# Side-chain choices in a minibinder for a putative restriction endonuclease

A tyrosine stands out from a helix of our target, a putative restriction endonuclease from Streptomycetaceae. It offers a binder both a ring to lean on and a hydroxyl for hydrogen bonding.

Target sequence: MEGQLTAEAGTAGHRAPFHTLARYLMTSSLRRTLPGHLWVRRDAAVVVDDRTAAEPDIVVVDAETDEVVLAVEVVPADGEADSEADSEAGGGAGAADATQAYATAGIAHFWRVEQDPVTDRPMVYVHERDAATGAYALTGVHREELAVPVPYRITVDLTGIDHL

Starting minibinder, 82 residues: SEKEKMKEFKFQIKLMIVIAKDFVKETDEEVKRDIVSDLRAAAGSLKGYGLTKEFKEYYEKNKDKPELKKPLKKIAEVYANN

Here is the predicted structure of the unmutated complex.
């Protein structure tokens, strides 16, 4: 940023340290066991419908089909995005709307990463899209370790923040 | 407060060093681009908290330590271009 004009501009626009840590941790962990036909992408737009796109923090994409098989969203997002979601939906409904968007886009796996207010560690809410209803079902809440066999074998050490 | 700013500095600099060490080892250009993005975010936080002097002092004190030379060179590059 060319904004070195004022160091007293305050804290507006600062990225929360948790958001940076969580994106780094999840991205590196997803890549560690990544099959050769999958790609991990950051900040990729996901088409929901002809006028709507969502931008999860991380996606896993099948390189052969271009399908997004996993979307990962770190919450809270930096600053204003959380405010807009809250004002539109009145609290938790905004998070539900984003989750529904990913289900509408047909993404089989969706993870929401939140900071545990007690431990400051990441918590991961794992959602699986129900083929019959097209909606997500919460299938796990993970603390300390995430280990799942789908969409491929993934392990995440959620205590990694303890070593910083 | 000054105490909170220094706590933030210590956390961010340690995070940037961990991430930058991964950059030094990495050969995949897409992964390296993600790492640079993470470093930019952390550098932006340091600038936003008004910690540029503290970063420069840290850099000068530590830049010649063998385990930190390459990581800090990358961090400084990102910091200057941010």
């Amino acid at each position: 940023m060319e904004g070195q004009l004022t160091a007293e501009a305050g804290t507006a626009g600062h990225r929360a340290p948790f958001h940076t840590l969580a994106r780094y941790l999840m991205t590196s962990s997803l890549r560690r066991t990544l099959p050769g036909h999958l790609w991990v992408r950051r900040d990729a737009a996901v088409v929901v419908d002809d006028r709507t796109a969502a931008e999860p923090d991380i996606v896993v994409v099948d390189a052969e089909t271009d399908e997004v098989v996993l979307a990962v969203e770190v919450v809270p997002a930096d600053g204003e995005a959380d405010s807009e979601a809250d004002s539109e939906a009145g609290g938790g409904a905004g998070a539900a709307d984003a989750t529904q968007a990913y289900a509408t886009a047909g993404i089989a796996h969706f993870w929401r990463v939140e900071q545990d207010p007690v431990t400051d560690r990441p918590m991961v809410y794992v959602h699986e899209r129900d083929a019959a209803t097209g909606a997500y079902a919460l299938t796990g809440v993970h603390r300390e370790e995430l280990a799942v066999p789908v969409p491929y074998r993934i392990t995440v050490d959620l205590t990694g923040i303890d070593h910083l | 407060s000054e105490k909170e700013k220094m706590k933030e500095f210590k956390f961010q600099i340690k995070l940037m060093i961990v991430i930058a060490k991964d950059f030094v080892k990495e050969t995949d250009e897409e992964v390296k681009r993600d790492i640079v993005s993470d470093l930019r975010a952390a550098a932006g936080s340091l600038k936003g908290y008004g910690l540029t002097k503290e970063f420069k002092e840290y850099y000068e004190k530590n830049k010649d330590k063998p385990e930190l030379k390459k990581p800090l060179k990358k961090i400084a590059e990102v910091y200057a271009n941010n």

The binder's first helix lies across that tyrosine, Y24, and target residues P17, T20, L21 and L164. Its second helix faces the target arginines R15, R31, R41 and R42.

Each round compares a variant with the parent sequence, the best design up to that point. Every structure and every verdict on binding comes from computation, not measurement.

## Round 1: E54P

Quick check on E54P: gain, loss, or wash?

Result: A predicted gain. Position 54 sits in the binder's third helix, and neither glutamate nor proline keeps steady contact with the target, so the contacts don't explain the improvement. E54P joins the parent sequence.

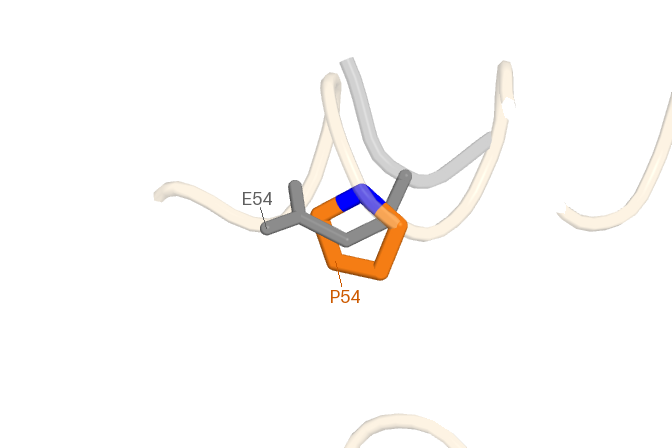
E54P, with no target residue near enough to draw; close-ups show the old side chain in gray, the new one in orange and target residues in blue. Each close-up shows one of several predicted models, with close polar atoms joined by dashes; the text follows the consensus of the predictions, so the two can differ.

## Round 2: S45N

Is binding preserved in the S45N variant?

Result: No, predicted binding is reduced. In the parent sequence, this second-helix serine just grazes target A16 and P17. Asparagine forms a hydrogen bond to target T20, but the binder shifts, perhaps to make room for the larger side chain. Serine stays.

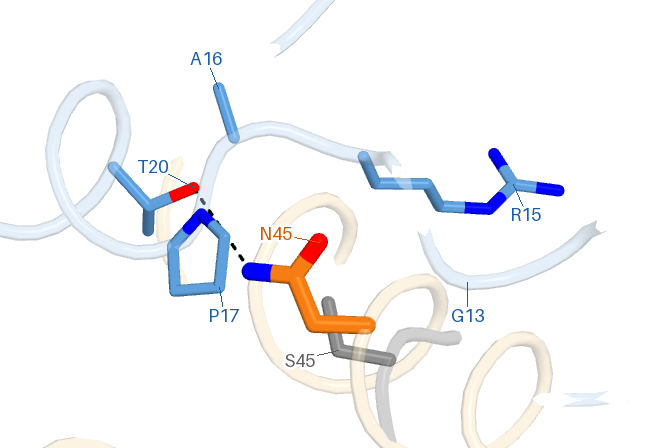
S45N beside target R15, A16, P17 and T20.

## Round 3: E8G+Q12D

Does E8G+Q12D leave affinity intact?

Result: No, predicted affinity drops sharply. On the first helix, Q12 rests against target P17 while E8 brushes it. Afterward D12 hardly reaches the proline, G8 has no lasting contact, and the binder moves. A short, charged aspartate is a poor partner for a nonpolar ring, and glycine can loosen a helix, so either could be responsible. Neither is kept.

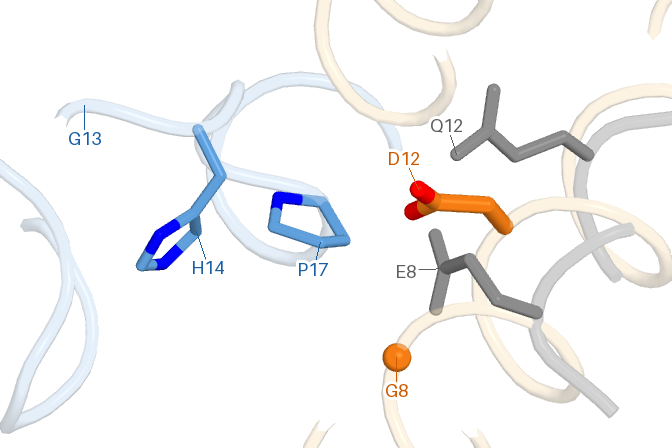
E8G+Q12D with target G13, H14 and P17.

## Round 4: D38M

Is D38M a gain, a loss, or a wash?

Result: A large predicted loss. From the second helix, D38 lies against target Y24 and forms a salt bridge with target R42. With methionine, the binder can no longer be placed reliably. Losing the charge that pairs with the arginine is the likely cause, and aspartate stays.

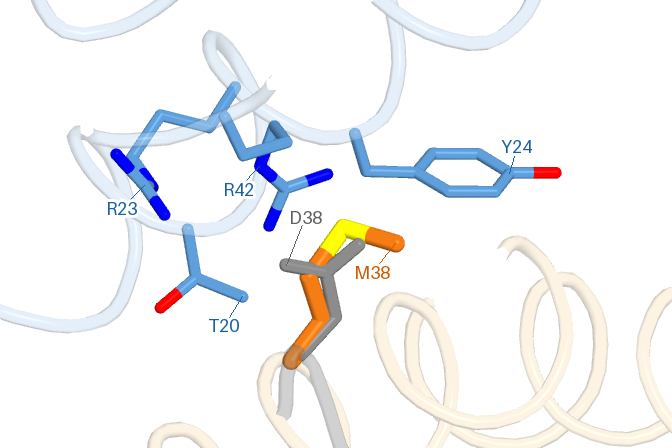
D38M laid onto the parent's pose, with target T20, R23, Y24 and R42.

## Round 5: F11Y+I19V

Does binding survive F11Y+I19V?

Result: No, it is predicted to be much weaker. These first-helix residues make nonpolar contacts, F11 with target P17 and L21, and I19 with target Y24. The variant has no convincing docked position. Tyrosine may push a hydroxyl into a greasy patch, or valine may fall short of the ring, but the pair cannot tell us which. Both are dropped.

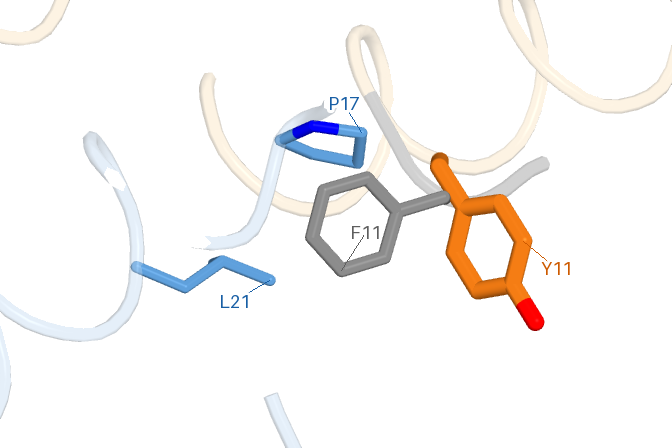
F11Y with target P17 and L21.

## Round 6: K5M+A42L

Is affinity intact after K5M+A42L?

Result: No, computed affinity drops. Position 5, on the first helix, has no stable target contact either way. On the second helix, A42 only skims target T20, whereas leucine presses against T20 and L21.

The binder shifts, bringing its L15 onto target L164 and its D38 onto target T20, while its V18 and D22 lose their packing against target Y24. That looks like a poor trade, though neither substitution can be singled out. The parent sequence stands.

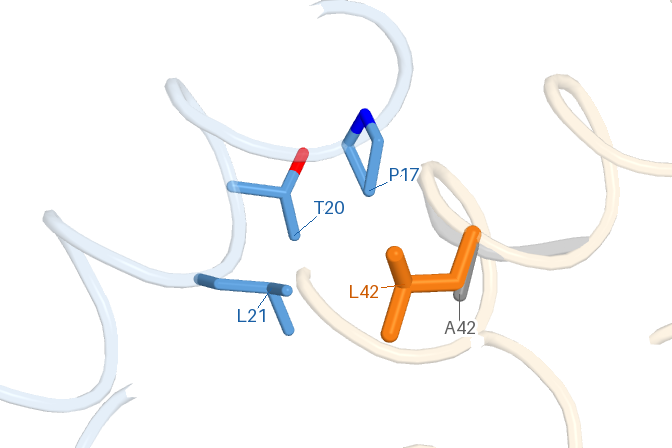
A42L with target P17, T20 and L21, the old binder laid onto the new pose.

## Round 7: S45D

S45D: gain, loss, or wash?

Result: A large loss in predicted binding. Aspartate replaces serine's light touch on target A16 and P17 with a salt bridge to target R15. But the binder moves, and packing is lost between binder V31 and target R31, and between binder D34 and target R42. As with asparagine, a new polar contact seems to come at the expense of the overall fit. Serine remains.

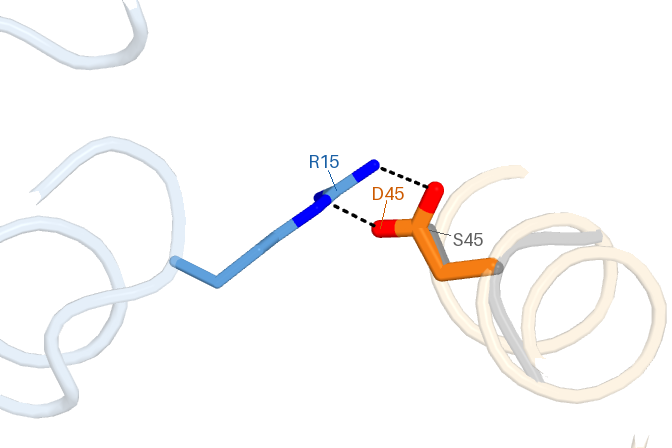
S45D with target R15, the old binder laid onto the new pose.

## Round 8: V18K

Is binding preserved with V18K?

Result: No, modelled binding is greatly reduced. V18, on the first helix, nestles against target Y24 and L164. The lysine variant has no trustworthy placement, plausibly because a long, charged side chain is costly to bury between a ring and a leucine. Valine is retained.

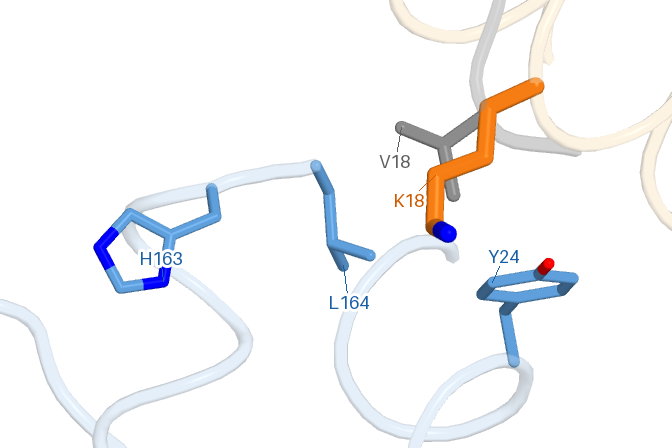
V18K with target Y24, H163 and L164.

## Round 9: D34S

Does D34S leave affinity intact?

Result: No, expected affinity falls steeply. D34, on the second helix, forms a salt bridge with target R31 and leans on target R42. Serine is shorter and uncharged, so it probably serves these arginines poorly, and the binder's position becomes uncertain. The substitution is discarded.

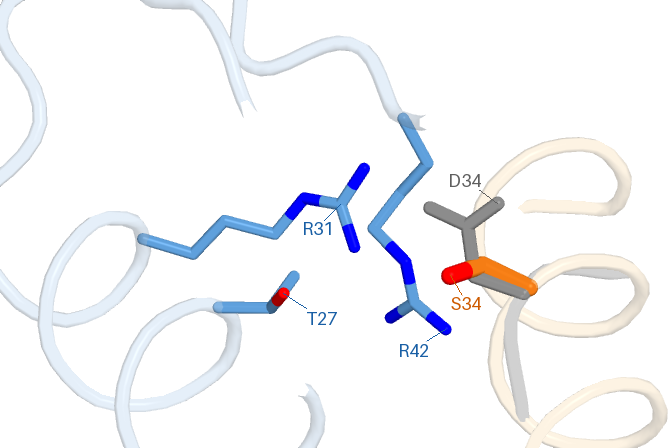
D34S laid onto the parent's pose, with target T27, R31 and R42.

## Round 10: D34K

What about D34K: gain, loss, or wash?

Result: A large predicted loss. Lysine puts a positive charge where aspartate meets target R31 and R42, and no dependable complex emerges. Since removing and reversing the charge both fare badly, the negative charge itself appears to matter. D34 stays in the parent sequence.

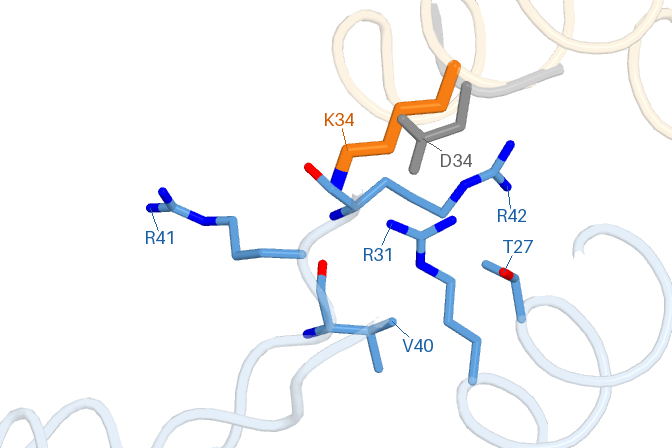
D34K laid onto the parent's pose, with target R31, R41 and R42 among its neighbors.

## Round 11: K14H+A42L

Does the K14H+A42L variant preserve binding?

Result: No, predicted binding is reduced. First-helix K14 lies against target L164 and hydrogen bonds to its backbone. Histidine keeps the bond but not the packing. Binder L42 contacts target P17 and T20, where alanine only grazes T20.

The binder shifts with the same exchange as in round 6: its L15 and D38 gain target L164 and T20, while its V18 and D22 stop packing against target Y24. The shared leucine is a suspect, but neither round tests it alone. Neither substitution is kept.

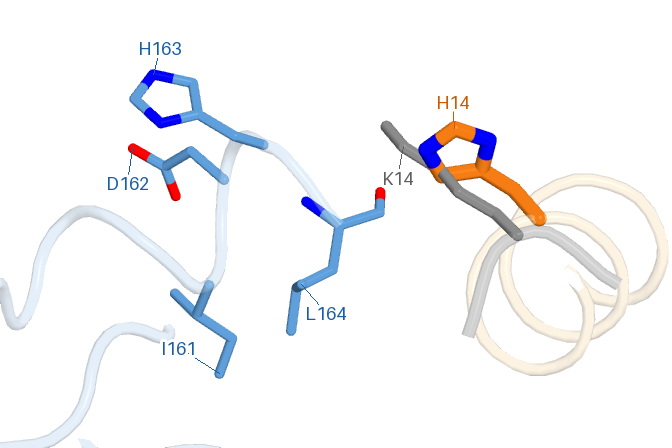
K14H with target I161, D162, H163 and L164.

## Round 12: D22E

Does affinity hold up with D22E?

Result: No, predicted affinity is far lower. D22, on the first helix, both touches target Y24 and hydrogen bonds to it. Glutamate has the same charge and only one more methylene, yet the variant cannot be positioned with confidence. This suggests that the contact depends on precise reach. Aspartate stays.

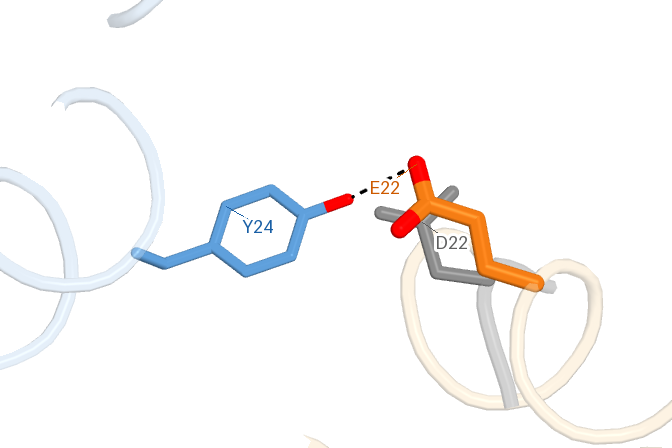
D22E with target Y24.

## Round 13: Q12I

Quick check on Q12I: gain, loss, or wash?

Result: A computed gain. Both glutamine and isoleucine sit against target P17, so the partner is unchanged. A hydrocarbon side chain probably suits the proline ring better than a polar amide, which also fits the poor showing of the pair containing Q12D. Q12I joins E54P in the parent sequence.

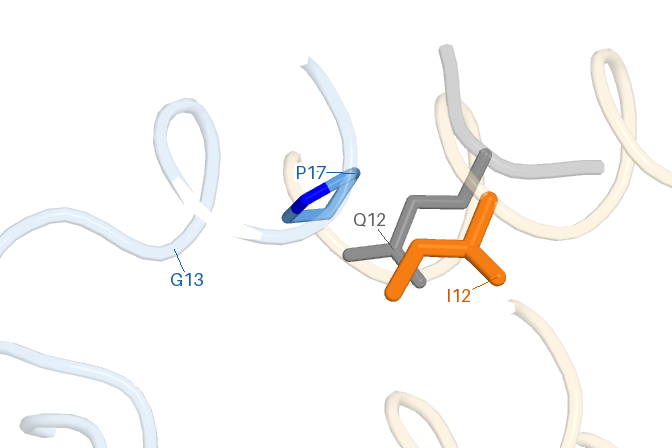
Q12I with target G13 and P17.

## Round 14: A42L

Is binding preserved with A42L alone?

Result: Yes, predicted binding is essentially preserved. Leucine extends alanine's faint contact with target T20 into packing against P17 and T20. Binder D38 switches from target Y24 to T20, and binder L15 loses T20, so gains and losses may cancel.

Leucine is therefore tolerated in this parent sequence. The earlier losses could reflect its companion substitutions or the absence of I12. With no clear benefit, alanine stays.

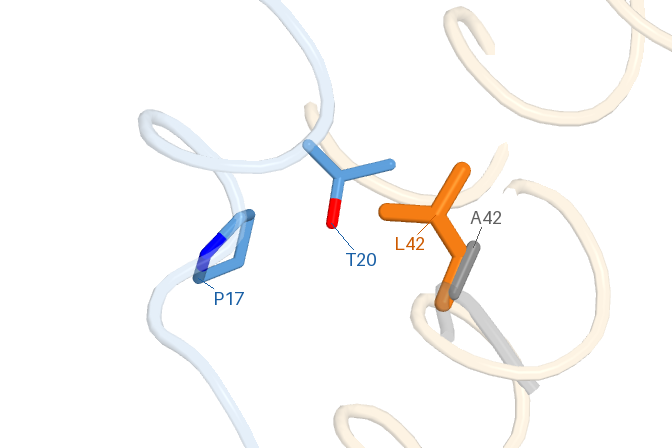
A42L with target P17 and T20.

## Round 15: K10R

Does K10R leave affinity intact?

Result: Yes, modelled affinity is about the same. The binder shifts, but neither lysine nor arginine at this first-helix position engages the target consistently. The parent sequence keeps lysine.

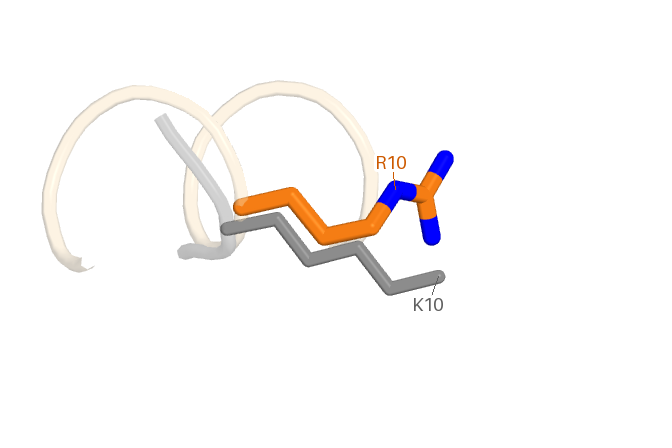
K10R, with no target residue close enough to draw.

## Round 16: K14R+I35L

Is K14R+I35L a gain, a loss, or a wash?

Result: A predicted gain. Binder R14 still rests on target L164 but lacks lysine's hydrogen bond to its backbone, and binder V18 loses its contact with L164. On the second helix, I35 has no steady partner, whereas L35 reaches target Y24. Extra cover for the tyrosine is a plausible explanation, although neither substitution is tested alone. Both are carried forward.

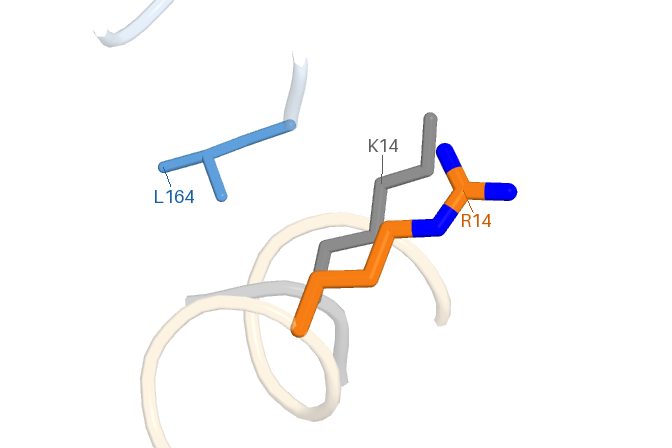
K14R with target L164.

## The best design: Q12I+K14R+I35L+E54P

The top variant of the series ranks far above the start in predicted binding, and its interface is modelled with confidence.

Final sequence: SEKEKMKEFKFIIRLMIVIAKDFVKETDEEVKRDLVSDLRAAAGSLKGYGLTKPFKEYYEKNKDKPELKKPLKKIAEVYANN

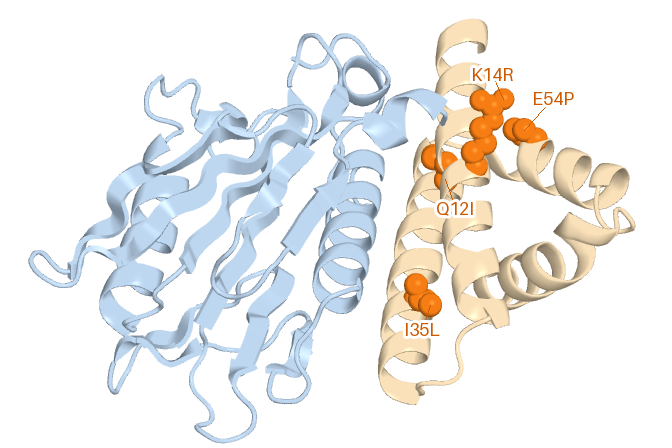
The whole final complex, with the target in pale blue, the binder in pale orange and the side chains that differ from the start as orange spheres.

## What this target wants from a binder

The predictions favor a nonpolar face on the first helix. Binder F11 contacts target P17, L21, I161 and L164, binder I12 covers P17, and binder L15 meets T20 and L21. At the edges, binder R14 rests on target L164, and binder Y49 on target H14 and P17.

Around target Y24, they favor the binder's aliphatic V18, I19 and L35, with a short aspartate at position 22 supplying the hydrogen bond. The second helix calls for acids: binder E30, D34 and D38 pair with target R41, R31 and R42 respectively, though position 30 is never varied. A small serine suits position 45, where it hydrogen bonds to the backbone of target R15 in the final design.

The predictions argue against removing the binder's acids at 34 or 38, placing lysine at 18, lengthening D22, or swapping S45 for asparagine or aspartate. They also suggest caution with any new contact that comes at the cost of packing around the target's tyrosine or arginines.